# Reviewing minibinder edits against a Zymobacter DsrE-like protein

Target, the DsrE-like protein or possibly one domain of it: MAATSLLITLNHAPHGSAWAREGLEVALVAASLDQSVTLLLAGDGVFVALRGQEAGPLGQKGTLRMLEGLEMYDIGPIQVDKASLKARGLSSDHLIEGCVMCDARALLSRHANILVF

Starting minibinder: SNQRIQALEYLYKLVLKNVSDVSPEDNKRLKEIMAAIQDSDDEEETHELYQEFLRLVRRIMREERERRANQ

The site is a helical face of the target running from A18 and W19 through E22, E25, V26, V29 and A30 to S32 and L33. Beside it lie loop residue Q35 and strand residues L6, N113, L115 and F117. The binder meets this surface with helices 1 and 3, and all edits are to the binder.

Every structure and outcome here comes from a prediction model, and no binding was measured.

## Q3P/Q6D/M61I

Q3P/Q6D/M61I makes the binder more likely to bind, by the model. P3 keeps the glutamine's packing on target W19, D6 still only grazes target L115, and I61 replaces methionine against target L33. Binder V15 loosens from L33. Proline suits a helix's start, and isoleucine is less flexible than methionine, but no edit can be credited individually. This becomes the working design.

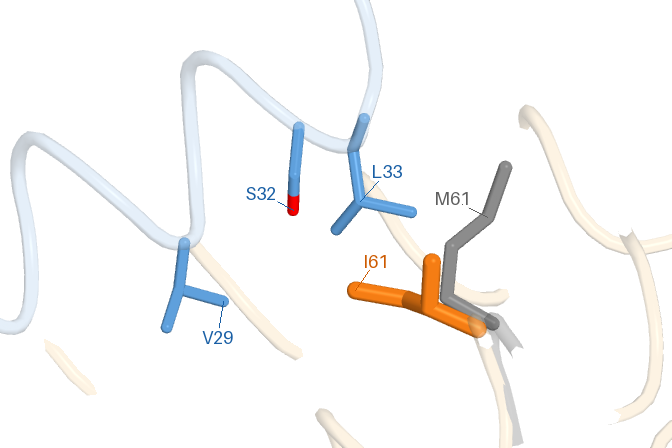
M61I near target V29, S32 and L33, with the old side chain gray, the new one orange and target residues blue. These views use one predicted model apiece and draw its polar contacts as dashes; the description keeps to bonds found in a majority of the models.

## A7F

A7F is a predicted loss. The helix 1 alanine sits against target V26 and F117, whereas phenylalanine reaches V26, V29, A30 and L115. The pose shifts, and despite new contacts elsewhere, binder Y10 leaves L115 and binder L11 leaves V26. The ring seems too large for this pocket.

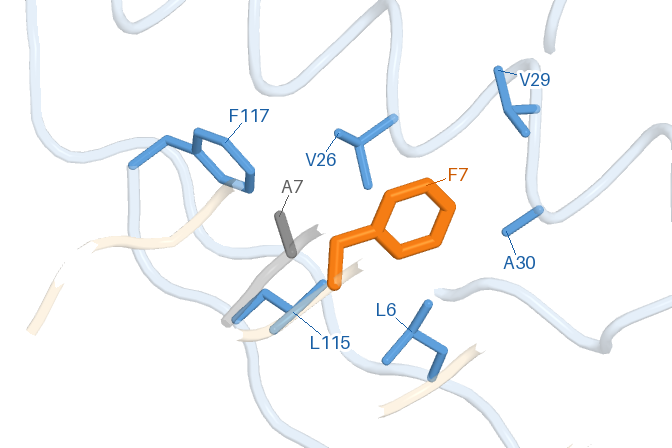
A7F among target V26, V29, A30, L115 and F117.

## Q51D

Q51D leaves the prediction about level and is not kept. On helix 3, a hydrogen bond to target E25 gives way to a salt bridge with target R21. Aspartate also puts negative charge near E25, so attraction and repulsion may cancel.

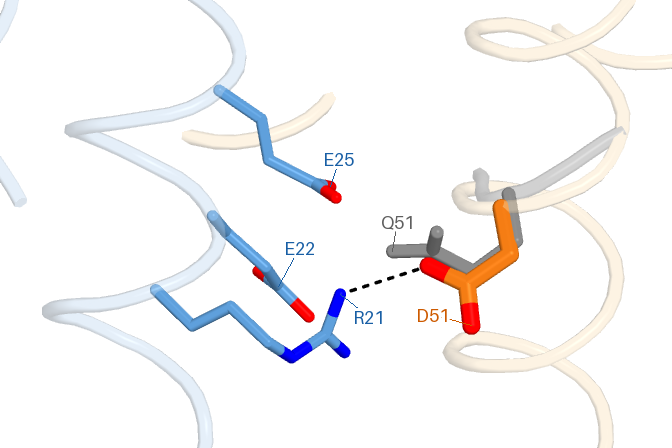
Q51D beside target R21, E22 and E25.

## A7V/L14W/L54Y

With A7V/L14W/L54Y, the model finds binding far less likely. V7 keeps alanine's partners, but W14 loses target A30 while retaining L33 and Q35, and Y54 moves from target E25 to V29. Binder L11 comes away from V29 and A30, suggesting that the added bulk collectively crowds the interface.

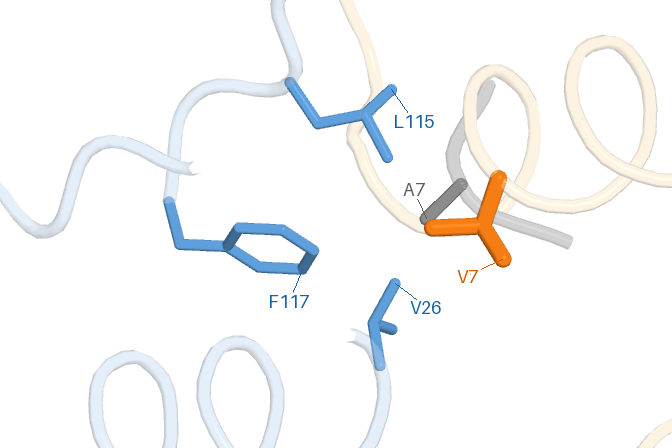
A7V with target V26, L115 and F117.

## R65A

R65A makes no appreciable predicted difference, and the working design stands. Alanine gives up the hydrogen bond from helix 3 to the backbone of target S32, while binder N18 settles against target L33. That peripheral bond appears dispensable.

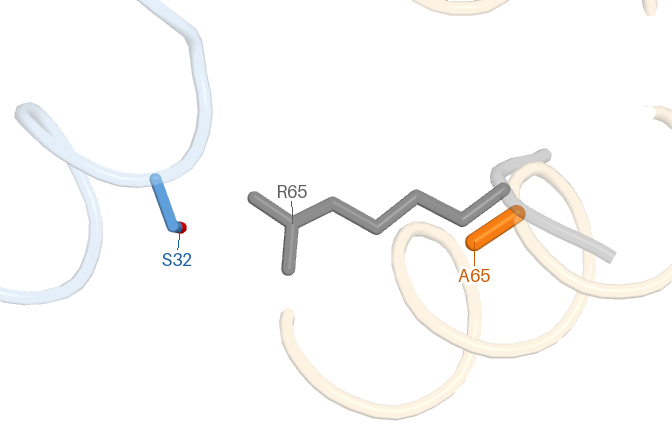
R65A near target S32.

## R4M/R58K/I61V

The model scores R4M/R58K/I61V as a loss. M4 gives up arginine's packing on target W19 and its salt bridge with E22. K58 still rests on target V29, and V61 touches S32 as well as L33. The clearest lost contacts are at position 4, though that does not establish the cause.

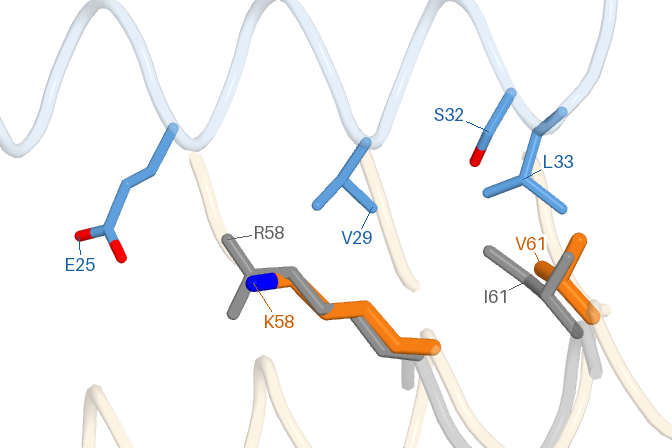
I61V and R58K with target E25, V29, S32 and L33.

## D6N/N18P/R65Y

D6N/N18P/R65Y brings a large predicted loss. N6 stays marginal at target L115, P18 loses a faint contact with target L33, and Y65 brushes target S32 without the hydrogen bond. These small changes explain little. Proline, lacking a backbone NH, may disturb the end of helix 1.

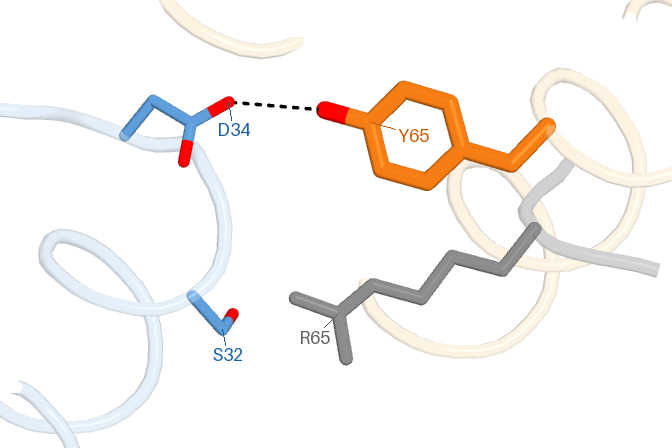
R65Y near target S32 and D34.

## V15F/V19W/R58M

The V15F/V19W/R58M candidate is less likely to bind, by the model. F15 and loop residue W19 of the binder both pack on target L33, which the valines only skimmed. M58 keeps target V29 and adds S32. Packing increases, so the contacts do not account for the loss.

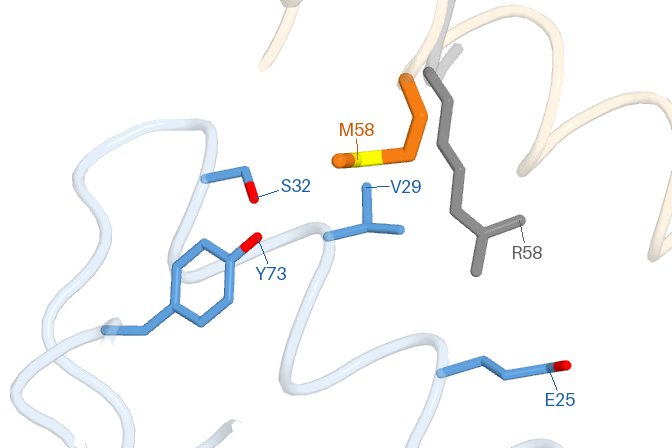
R58M with target E25, V29, S32 and Y73.

## A7M/L11V/R58K

For A7M/L11V/R58K, the predicted loss is large. M7 retains target V26 and F117, but V11 hardly reaches the V26/V29/A30 patch that leucine covers. K58 has no stable partner, and binder Q51 loses its bond to target E25. A shorter residue at 11, possibly combined with crowding at 7, may leave the hydrophobic center poorly filled.

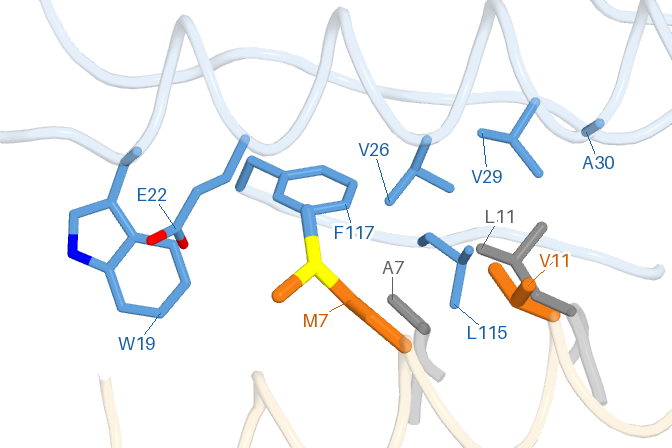
A7M and L11V facing target V26, V29, A30, L115 and F117.

## V57F/R58N/I61M

V57F/R58N/I61M sharply lowers the modelled likelihood of binding. F57 presses on target V29 and L33, while N58 and M61 keep only faint contact with V29 and L33, respectively. Binder A7 loses target V26, and binder Y10 loses Q35 and N113. Bulk on helix 3 may be levering helix 1 away.

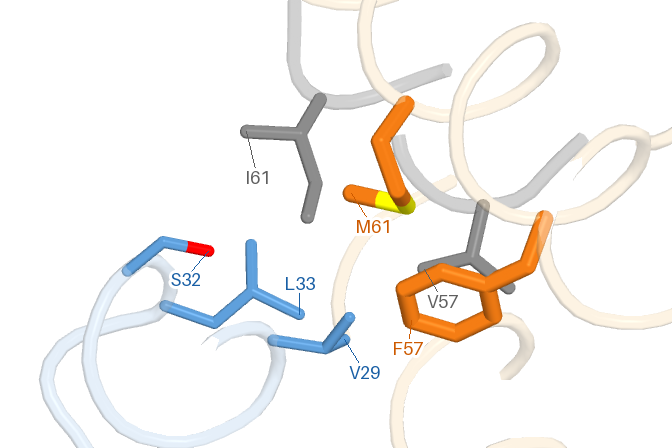
V57F and I61M with target V29, S32 and L33.

## R4L/D6F/H47I

R4L/D6F/H47I comes out as a predicted loss. L4 packs on target W19 and E22 without a salt bridge, and F6 remains marginal at target L115. I47 cannot make histidine's hydrogen bonds to target R21 and E22, and binder Q51's bond to E25 also goes. This charged patch probably suffers from losing its polar partners together.

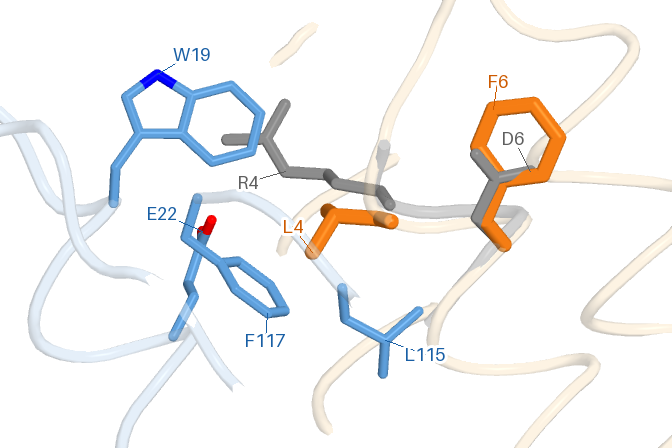
R4L and D6F near target W19, E22, L115 and F117.

## A7W

A7W is far less likely to bind, by the model. Tryptophan keeps target F117, adds W19, E22 and L115, and hydrogen-bonds to the V116 backbone. However, it leaves V26, and binder R4 loses target W19. As with phenylalanine, new contacts apparently cannot replace alanine's close fit.

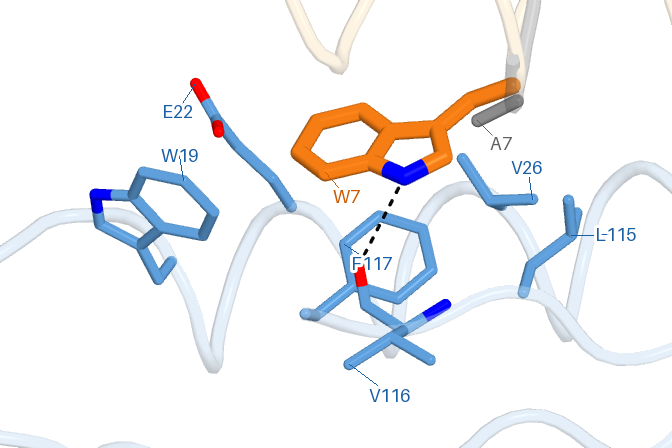
A7W among target W19, E22, V26, L115, V116 and F117.

## R4S

R4S is predicted to be roughly neutral and is not adopted. Serine keeps contact with target W19 but loses the E22 salt bridge, while binder H47 gains packing on target A18 and W19. The salt bridge looks optional, so its absence alone is a weak explanation for the earlier losses with R4M and R4L.

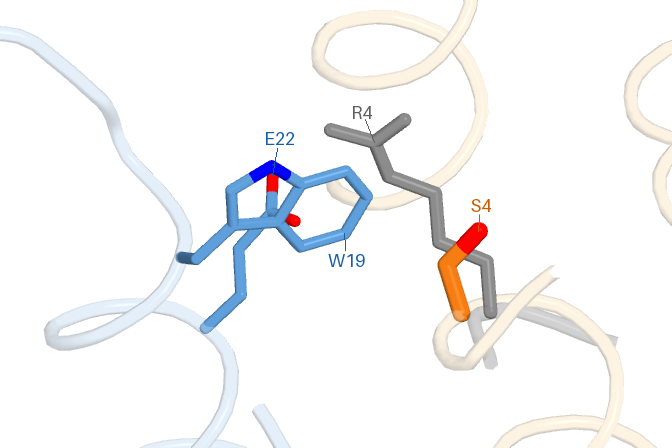
R4S beside target W19 and E22.

## R4N

With R4N, the prediction again hardly moves, and arginine stays. Asparagine lacks the salt bridge and only grazes target W19, which binder P3 also leaves. Binder E43 now hydrogen-bonds to that tryptophan, and binder H47 packs on it and A18, perhaps compensating.

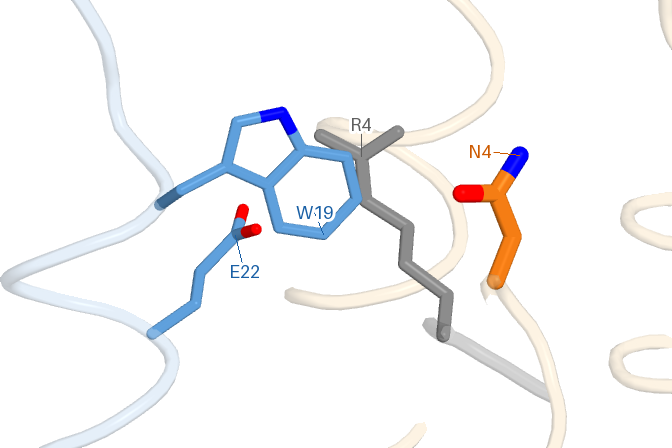
R4N beside target W19 and E22.

## L11M/V15F/R65L

L11M/V15F/R65L produces a large predicted loss. M11 holds target V26 and V29 but misses A30, F15 stays marginal at target L33, and L65 drops the S32 bond. Binder A7 and Y10 lose target V26 and Q35, respectively. Since R65A is tolerated, suspicion falls more on the helix 1 edits.

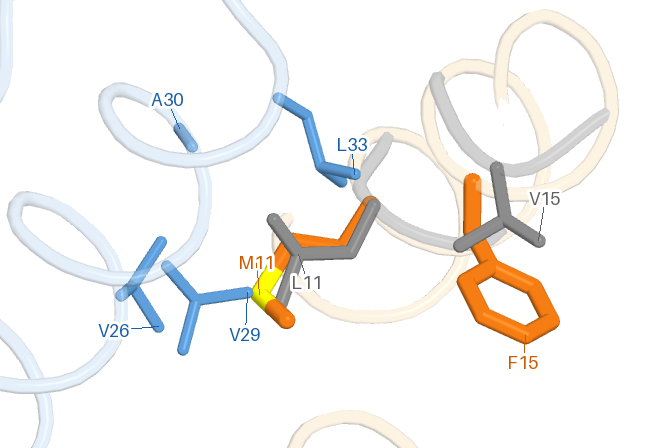
L11M and V15F with target V26, V29, A30 and L33.

## Q51E

Q51E gives neither a clear predicted gain nor a loss, and is set aside. Glutamate replaces the hydrogen bond to target E25 with a nearby like charge, while binder H47 picks up target A18. With both acids tolerated, this bond seems to matter little.

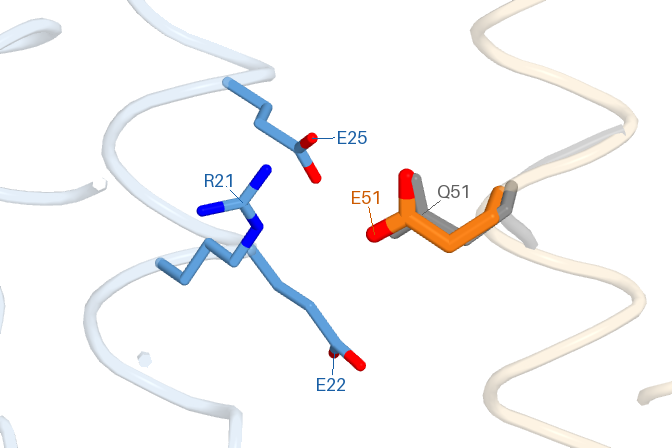
Q51E near target R21, E22 and E25.

## Y50L

Y50L is a predicted gain. On helix 3, tyrosine packs on target E22 and V26, whereas leucine touches only E22. Binder H47 gains packing on target A18, and binder N18 on L33. The smaller side chain may let the binder seat more comfortably. L50 joins the working design.

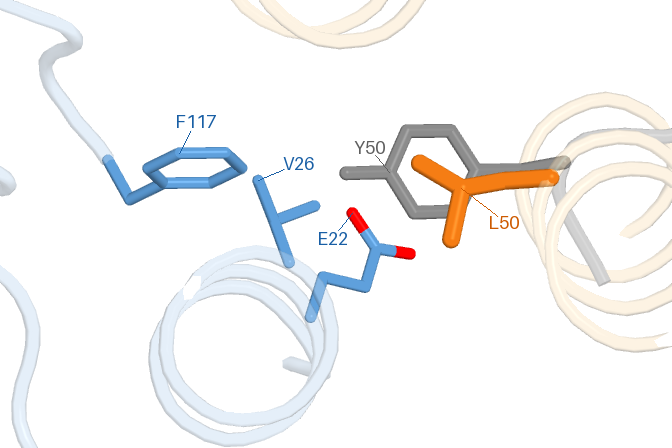
Y50L with target E22, V26 and F117.

## P3I/R4M/V57W

By the model, P3I/R4M/V57W makes binding much less likely. I3 leaves target W19 and just brushes V116, M4 trades target E22 for F117, and W57 adds target L33 to V29. Binder A7, Y10 and L11 lose V26, Q35 and V29, respectively. The resemblance to the V57F candidate suggests crowding at 57, although neither isolates it.

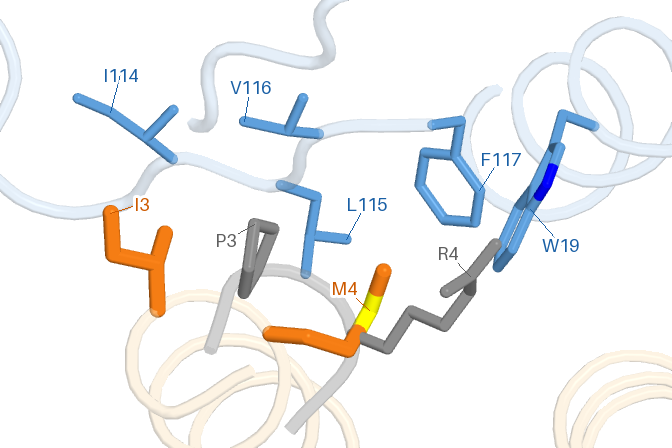
R4M and P3I near target W19, L115, V116 and F117, with the old binder laid onto the new pose.

## The resulting design

The best design overall carries Q3P/Q6D/Y50L/M61I. It is predicted to be more likely to bind than the start, with a confidently modelled interface.

Final sequence: SNPRIDALEYLYKLVLKNVSDVSPEDNKRLKEIMAAIQDSDDEEETHELLQEFLRLVRRIIREERERRANQ

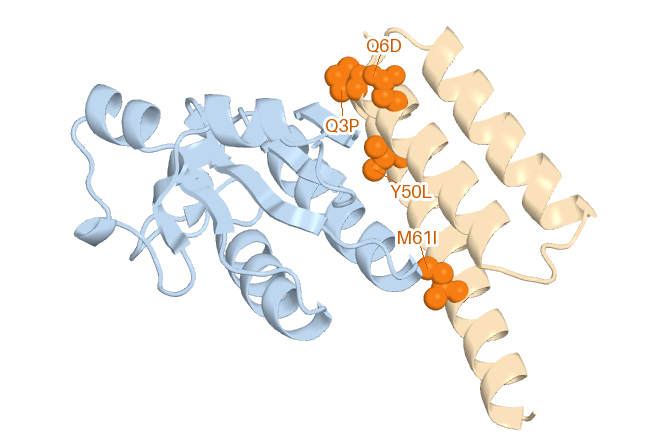
The whole final complex, with the target pale blue, the binder pale orange and side chains that differ from the start as orange spheres.

## What this target wants

The predictions favor a closely seated helix 1. Binder position 7 suits a small alanine against target V26, L115 and F117. Binder L11 and L14 cover the hydrophobic patch formed by target V26, V29, A30 and L33, while binder Y10 lies across the strands and hydrogen-bonds to Q35.

On helix 3, the model favors leucine over tyrosine at 50, alongside aliphatic L54, V57 and I61 facing target V29 and L33. A polar partner for target E22, such as binder H47, looks worth keeping. Binder positions 4, 51 and 65 each tolerate losing their polar bond.

The clearest thing to avoid is an aromatic residue at binder position 7. Aromatics at 14, 15, 54 or 57, replacements for L11 and proline at 18 also accompany predicted losses, though only in combination with other edits. Added contacts alone are a poor guide here, especially when binder A7, Y10 or L11 loses its partners.